User: The target is barstar, the barnase inhibitor: MDERREAIEIDLSAVTTPGELHTVLASALGFPDFYGRNWAAFWDAITGLVEMPRRLRLVGWAGFAAQLPDEARHLRGCLADALTQFPEWSAAVEAVEPSTAPDDGGW
The starting antibody Fv is: VH: QVQLVQSGAEVKKPGASVKVSCKGSGYDIELYYIHWVRQAPGQRLEWIGEIDFYSGETKYNQKFKGRVTLTVDISASTAYMELSSLRSEDTAVYYCARLIGRRSFDIWGQGTLVTVSS VL: DVVMTQSPLSLPVTPGEPASISCRSSQSLVYKFGRTFLNWYLQKPGQSPQLLIYGVSYRYSGVPDRFSGSGSGTDFTLKISRVEAEDVGVYYCMQTLEDPATFGQGTKVEIK

This is the structural model for those sequences.
């Protein structure tokens, strides 16, 4: 896992279950094998265990949030709180759609 | 503002169980582990376990596995630690604490003294 | 379990003088990218522990700059550049790299 990358994109458009979400997040962000696959574990990982990118682009957010609204709320909450509490180590997050340029602040 | 408030002191006999509560306020409790730590008189602090407030998923120090149960009541913003088959060496102050991030605890409850004596 | 060993266990000080507390772990606390999961807590008389330093050297919000942490690998030091009366209590180092999280024995700092 590289030191602080400028950006990482995570494609959420194929995610249909909470389990798939945690798998995609863990793979994209390089979480350790002991990752607990829950939101407190996600918080522990993004604030302590991995080097978050400067920017995180969530591709297909609108469809994902419509399909898994509780998961979308928790993911947004963790990422927003991390940026508030640890701005120097946390990612600035943006939502993008697969067929358009990144421009959506619908985060 | 951000607080963890624990239940009051308990006196128990050997073999009994105790259940300590820890109520959180002033923050989004669903996003944080609650950890439990104890301190016997004159002894070092000892980590008991953790619980994810939203999912209820737990991890325990192996020393306590089989005797400790951590639970949560989301609607009451309260975590619980139950320790069974109490022994005199379980006499301690029991703390709940929040993981702030960077794998450290910033907010601790006030502690609950549990005394086990015959 | 990772064993954490502090020295000294008792540290009487005169206000205004420096203080230094050592903590040694039974194995390296270094994680990826040089991250080191070593924290320092102060437990004032009659109070819950309070976070002072995390990640070896990062002061928690509101902690005065007279507190500093240093060290690497297995050897760590907490320094108080000028002890004040409010600094009395028991200081603990803690590791959170390996489960279970473990604490040192504590160092009691008191005014002589």
């Amino acid at each position: 896992m590289d030191e602080r990358r400028e950006a990482i994109e995570i494609d959420l458009s194929a995610v249909t279950t909470p389990g798939e979400l945690h798998t995609v997040l863990a793979s994209a962000l390089g979480f350790p094998d002991f990752y607990g696959r829950n939101w407190a574990a996600f918080w522990d990982a993004i604030t302590g265990l991995v080097e978050m990118p400067r920017r995180l682009r969530l591709v297909g957010w609108a469809g994902f949030a419509a399909q898994l609204p509780d998961e979308a709320r928790h993911l947004r909450g963790c990422l927003a709180d991390a940026l508030t509490q640890f701005p120097e180590w946390s990612a600035a997050v943006e939502a993008v759609e697969p067929s358009t340029a990144p421009d959506d602040g619908g985060w | 503002q951000v607080q963890l408030v624990q239940s009051g002191a308990e006196v128990k006999k050997p073999g009994a169980s105790v259940k300590v509560s820890c109520k959180g306020s002033g923050y989004d409790i669903e996003l944080y582990y609650i950890h439990w730590v104890r301190q016997a008189p004159g002894q070092r602090l000892e980590w008991i376990g953790e619980i994810d407030f939203y999912s209820g998923e737990t991890k325990y120090n192996q020393k306590f596995k089989g005797r400790v149960t951590l639970t949560v009541d989301i609607s009451a913003s309260t975590a619980y630690m139950e320790l069974s088959s109490l022994r005199s060496e379980d006499t301690a102050v029991y703390y709940c604490a929040r993981l702030i991030g960077r794998r450290s605890f910033d907010i601790w409850g006030q502690g609950t003294l549990v005394t086990v004596s015959s | 379990d990772v064993v954490m060993t502090q020295s000294p266990l008792s540290l009487p000080v005169t206000p205004g003088e420096p203080a230094s507390i050592s903590c040694r772990s039974s194995q390296s606390l270094v994680y990826k990218f040089g991250r080191t999961f070593l924290n320092w807590y102060l437990q004032k008389p009659g109070q819950s522990p309070q976070l002072l330093i995390y990640g070896v050297s990062y002061r928690y919000s509101g902690v005065p700059d007279r507190f500093s942490g240093s060290g690497s690998g297995t050897d760590f030091t907490l320094k108080i550049s000028r002890v004040e009366a409010e600094d009395v209590g028991v200081y603990y180092c803690m590791q959170t790299l390996e489960d279970p999280a473990t604490f040192g024995q504590g160092t009691k700092v008191e005014i002589k």
Every structure and effect here is a model's prediction, untested by experiment.

Numbering sequentially along each chain, would light F33W likely compromise the binder's hold on barstar?

Expert: Yes, the hold is predicted to weaken. Light Phe33 rests against target Met1, while the tryptophan variant cannot be placed reliably. The larger ring may fit poorly, but no contact shows why. The starting design remains the parent sequence.

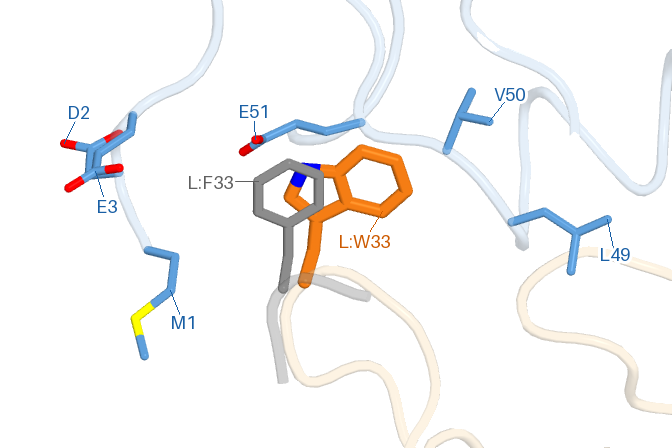
Light F33W near target Met1, Leu49, Val50 and Glu51, with the old side chain gray, the new one orange and target residues blue. Each close-up shows one of several predicted models, with close polar atoms joined by dashes; only those that persist from model to model count as bonds in the text.

User: Is the heavy L99D variant a poorer binder than the parent sequence?

Expert: Yes, it is predicted to be far poorer. Heavy Leu99, in CDR-H3, lies against target Asp44. The variant has no dependable pose, though repulsion between neighbouring carboxylates is a plausible cause.

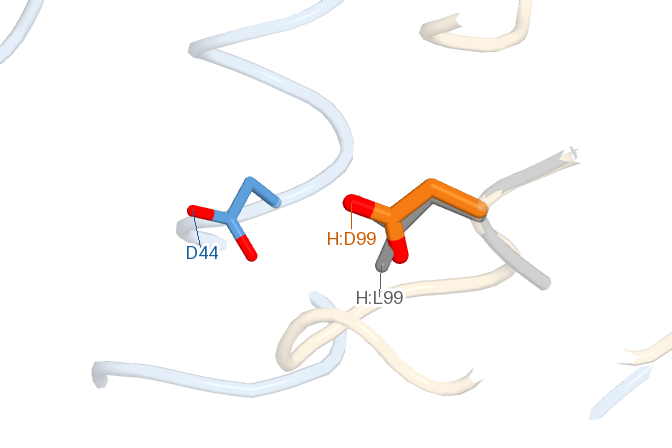
Heavy L99D laid onto the parent's pose, beside target Asp44.

User: Predict the outcome of heavy L31N on complex formation.

Expert: It is predicted to be about unaffected, so the parent stays. Heavy Leu31, in CDR-H1, touches target Gly77 and Cys78, and asparagine keeps only Cys78. Some contacts elsewhere also go, including the backbone hydrogen bond from heavy Ile100 to target Trp43. Leucine's hydrophobic surface apparently adds little here.

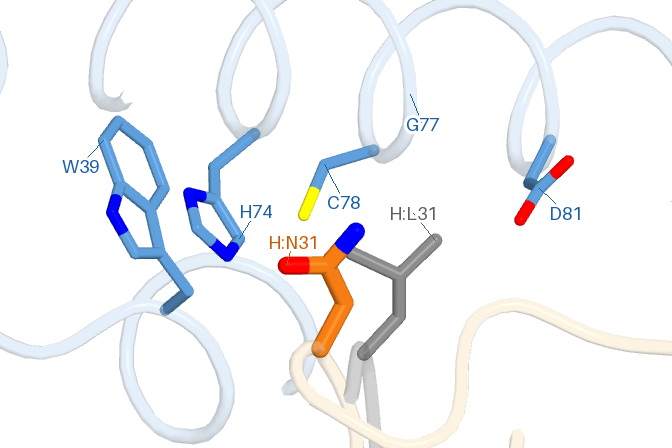
Heavy L31N near target Trp39, His74, Gly77, Cys78 and Asp81.

User: Does heavy L31W make this a better or a worse binder?

Expert: A better binder, by prediction, and it becomes the parent sequence. Heavy Trp31 keeps target Gly77 and Cys78, reaches Trp39, Trp43 and His74, and hydrogen-bonds to Asp81. The broad indole probably fills space between these helices that leucine and asparagine leave open. Heavy Tyr32 also gains a hydrogen bond to target Asp81.

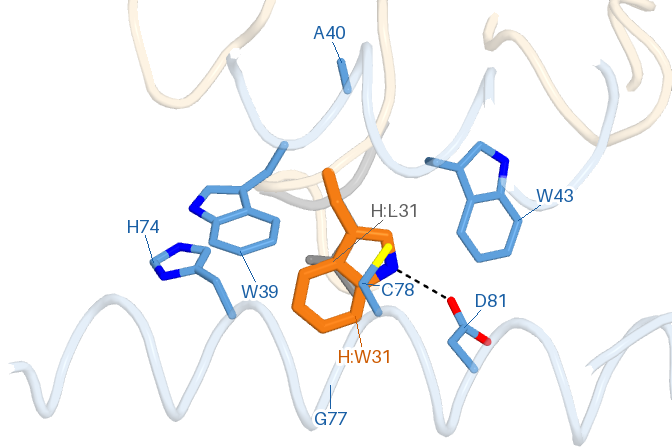
Heavy L31W among target Trp39, Trp43, His74, Gly77, Cys78 and Asp81.

User: Quick check on light Y58L: gain, loss, or wash?

Expert: A predicted gain, and the swap is carried forward. Light Tyr58, in CDR-L2, leans on target Trp89, whereas leucine makes no lasting contact. Meanwhile heavy Ile100 settles against target Trp43, and light Arg35 forms a salt bridge with target Glu51. The benefit may therefore be indirect.

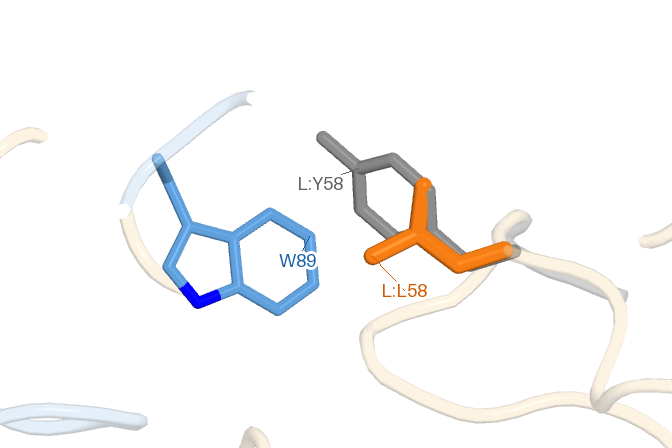
Light Y58L beside target Trp89.

User: Would heavy R103K likely compromise the hold on the target?

Expert: Yes, the modelled hold suffers badly. Heavy Arg103, in CDR-H3, forms a salt bridge with target Asp44 and lies along Leu49. Lysine keeps the charge but gives no settled arrangement, suggesting that arginine's reach or its flat, hydrogen-bonding tip matters.

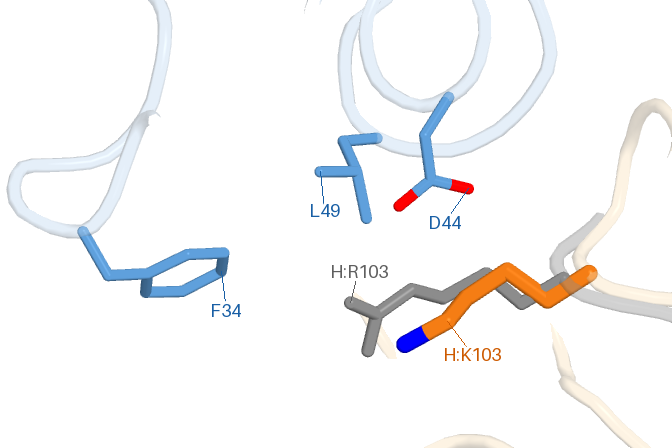
Heavy R103K with target Phe34, Asp44 and Leu49.

User: Is light F33Y a poorer binder than the parent sequence?

Expert: Yes, it is expected to be poorer. In this parent, light Phe33 of CDR-L1 touches target Val50. Tyrosine adds target Leu49, but the salt bridge between light Arg35 and target Glu51 disappears. As with tryptophan, a side chain larger than phenylalanine may disturb this loop.

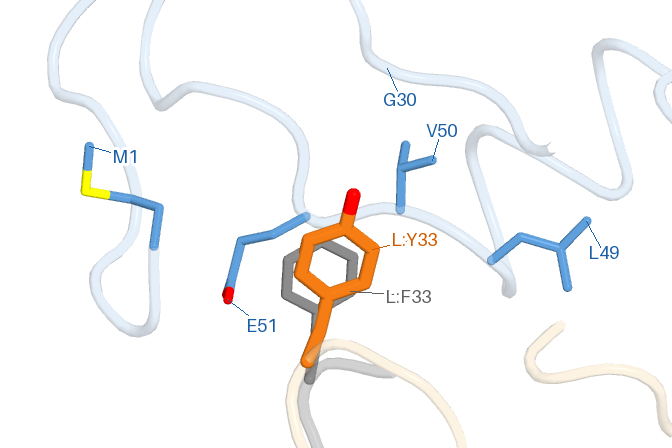
Light F33Y near target Leu49, Val50 and Glu51.

User: What does heavy Y33V do to complex formation?

Expert: Complex formation is predicted to be strongly disfavoured. Heavy Tyr33 covers target Ala40 and Ala41, whose small side chains let a ring lie close to the helix. The valine variant's placement is uncertain, but a short, branched side chain probably cannot span that surface.

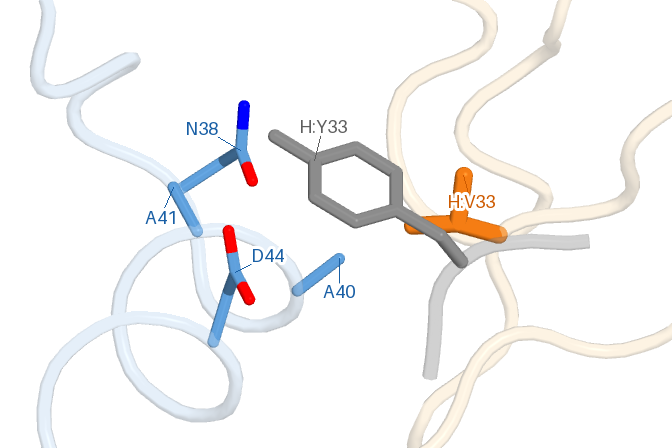
Heavy Y33V with target Asn38, Ala40, Ala41 and Asp44.

User: Does heavy Y32T give a better or a worse binder?

Expert: A far worse one in the predictions. Heavy Tyr32 sits against target Trp43 and hydrogen-bonds to Asp81 and Gln85. Threonine loses all of these and only grazes target Ala40, so it seems too short to stand in for the ring.

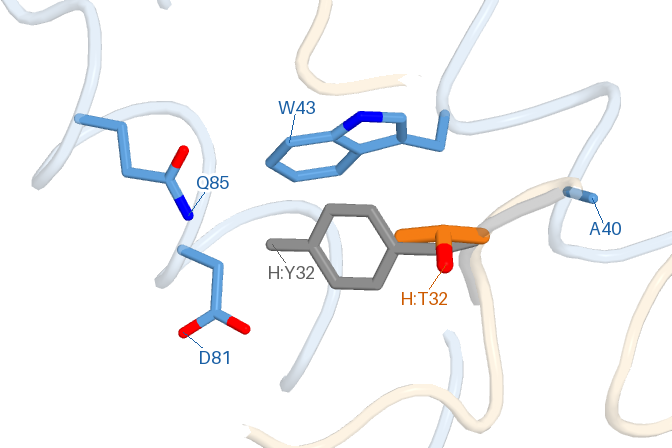
Heavy Y32T with target Ala40, Trp43, Asp81 and Gln85.

User: This round is heavy W31L: gain, loss, or wash?

Expert: A large predicted loss. Leucine retains target His74, Gly77 and Cys78, but gives up Trp39, Trp43 and the hydrogen bond to Asp81. That supports the idea that this site rewards the indole's breadth and its NH donor. Heavy Trp31 stays.

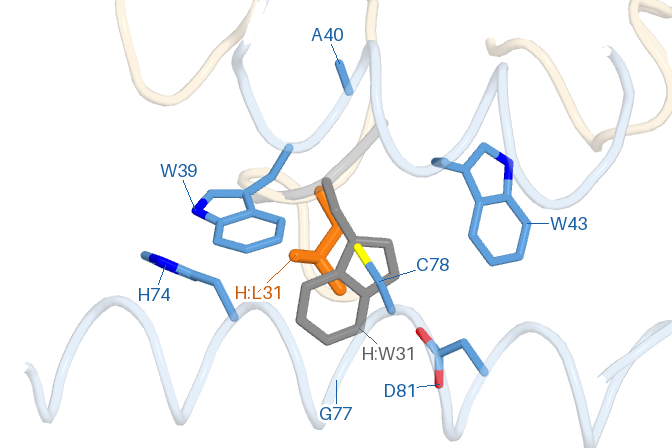
Heavy W31L among target Trp39, Trp43, His74, Gly77, Cys78 and Asp81.

User: Is heavy Y54R likely to loosen the binder's hold?

Expert: Yes, it is expected to loosen greatly. Heavy Tyr54, in CDR-H2, nestles against target Trp39 and His74, and the arginine variant yields no trustworthy pose. Those rings may suit an aromatic partner better than a flexible, charged one.

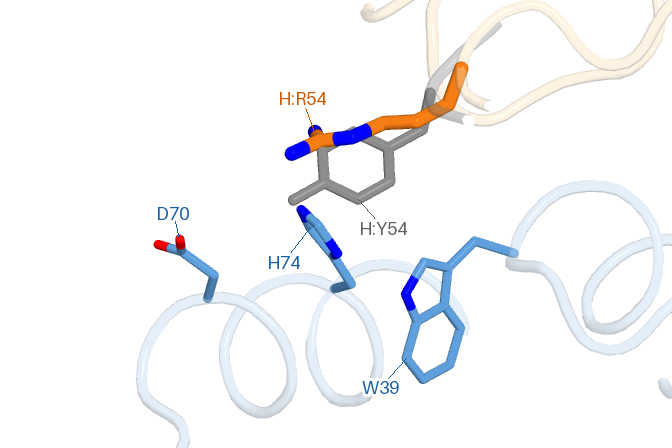
Heavy Y54R near target Trp39, Asp70 and His74.

User: Is the light L58K variant a poorer binder than the parent sequence?

Expert: Yes, it is computed to be poorer. Neither leucine nor lysine keeps in steady touch with barstar. Heavy Ile100 trades its packing against target Trp43 for a backbone hydrogen bond, but the contacts do not clearly explain the decline.

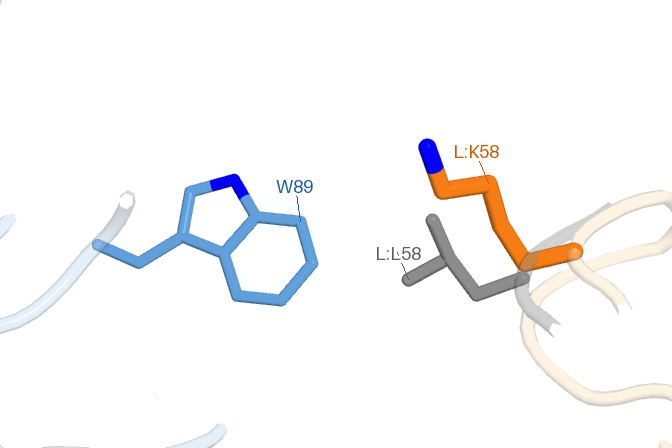
Light L58K beside target Trp89.

User: Predict how heavy L99A affects complex formation.

Expert: Complex formation is predicted to be strongly favoured, making this the new parent sequence. Heavy Leu99 lies against target Asp44, while alanine instead makes a backbone hydrogen bond to target Trp43, and the binder shifts position. Heavy Tyr33 gains contact with target Asp44 and a hydrogen bond to Asn38, and heavy Tyr27 meets target Asp81.

In exchange, heavy Trp31 leaves target His74, and heavy Asp52 loses target Asn38 and its hydrogen bond to Ala40. A small, neutral residue probably allows a seating that leucine's bulk or aspartate's charge prevents.

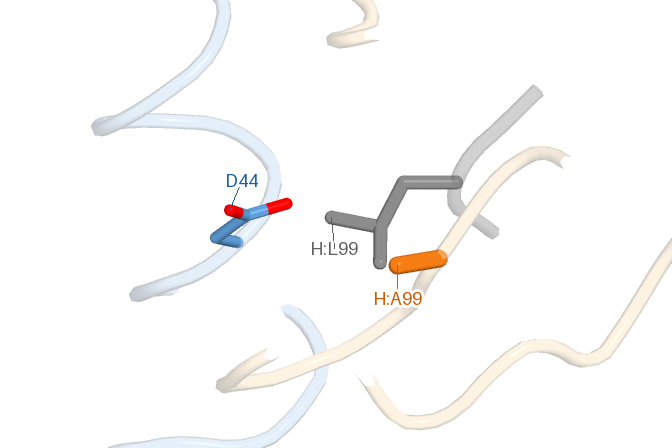
Heavy L99A beside target Asp44.

User: Does heavy Y32H turn this into a better or a worse binder?

Expert: Neither; predicted binding stays comparable, and the parent keeps tyrosine. Histidine drops the hydrogen bonds to target Asp81 and Gln85 but still rests on Trp43. Together with the threonine result on an earlier parent, this suggests that the ring matters more than those bonds.

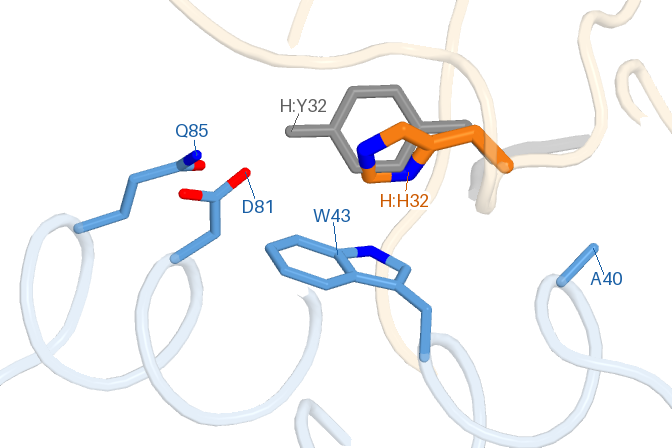
Heavy Y32H with target Ala40, Trp43, Asp81 and Gln85.

User: Quick check on heavy Y27P: gain, loss, or wash?

Expert: A large loss is predicted. Heavy Tyr27, in CDR-H1, both touches and hydrogen-bonds to target Asp81. The variant cannot be positioned with confidence, but proline lacks that hydroxyl and may also distort the loop.

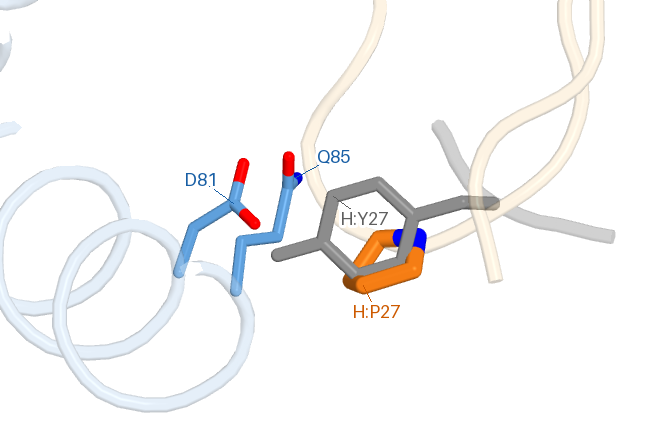
Heavy Y27P laid onto the parent's pose, near target Asp81 and Gln85.

User: Would heavy I100T likely compromise the hold on barstar?

Expert: Yes, severely, according to the model. Heavy Ile100 fits against target Thr47 and Phe86, while threonine merely brushes them, along with Trp43 and Asp44. Heavy Tyr27 also loses its packing against target Asp81. The smaller, more polar side chain probably underfills this patch.

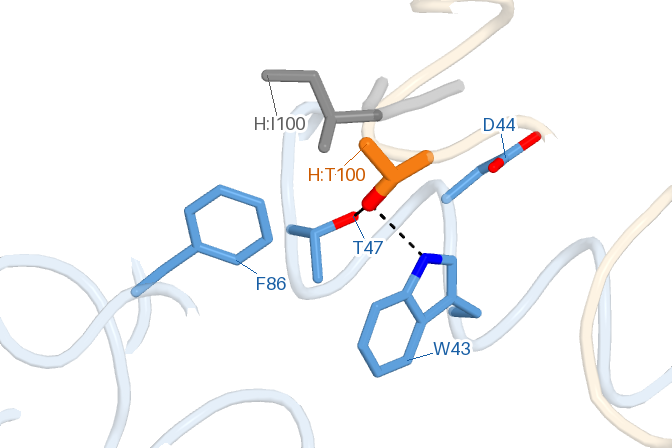
Heavy I100T among target Trp43, Asp44, Thr47 and Phe86.

User: Which design comes out best overall?

Expert: The one carrying heavy L31W, heavy L99A and light Y58L. It is predicted to bind far better than the start, with a confidently modelled interface: VH: QVQLVQSGAEVKKPGASVKVSCKGSGYDIEWYYIHWVRQAPGQRLEWIGEIDFYSGETKYNQKFKGRVTLTVDISASTAYMELSSLRSEDTAVYYCARAIGRRSFDIWGQGTLVTVSS VL: DVVMTQSPLSLPVTPGEPASISCRSSQSLVYKFGRTFLNWYLQKPGQSPQLLIYGVSLRYSGVPDRFSGSGSGTDFTLKISRVEAEDVGVYYCMQTLEDPATFGQGTKVEIK

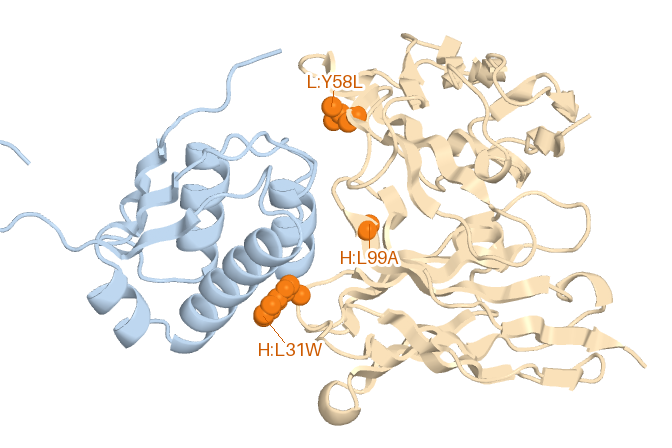
The whole final complex, with barstar pale blue, the binder pale orange and the side chains changed by heavy L31W, heavy L99A and light Y58L as orange spheres.

User: What does this target want from a binder?

Expert: The predictions favour aromatic side chains against its helices: heavy Trp31 among target Trp39, Trp43 and Asp81, a ring at heavy 32 on target Trp43, heavy Tyr33 over target Ala40 and Ala41, heavy Tyr54 at target His74, and heavy Tyr27 at target Asp81. In CDR-H3 they favour small, neutral heavy Ala99, hydrophobic heavy Ile100 and, judging from before the pose shifts, arginine at heavy 103. On the light chain they prefer Phe33 and Leu58, for less clear reasons.

They disfavour an acid beside target Asp44, larger rings at light 33, lysine at heavy 103 or light 58, threonine at heavy 100, and trading those heavy-chain rings for the non-aromatic residues tried.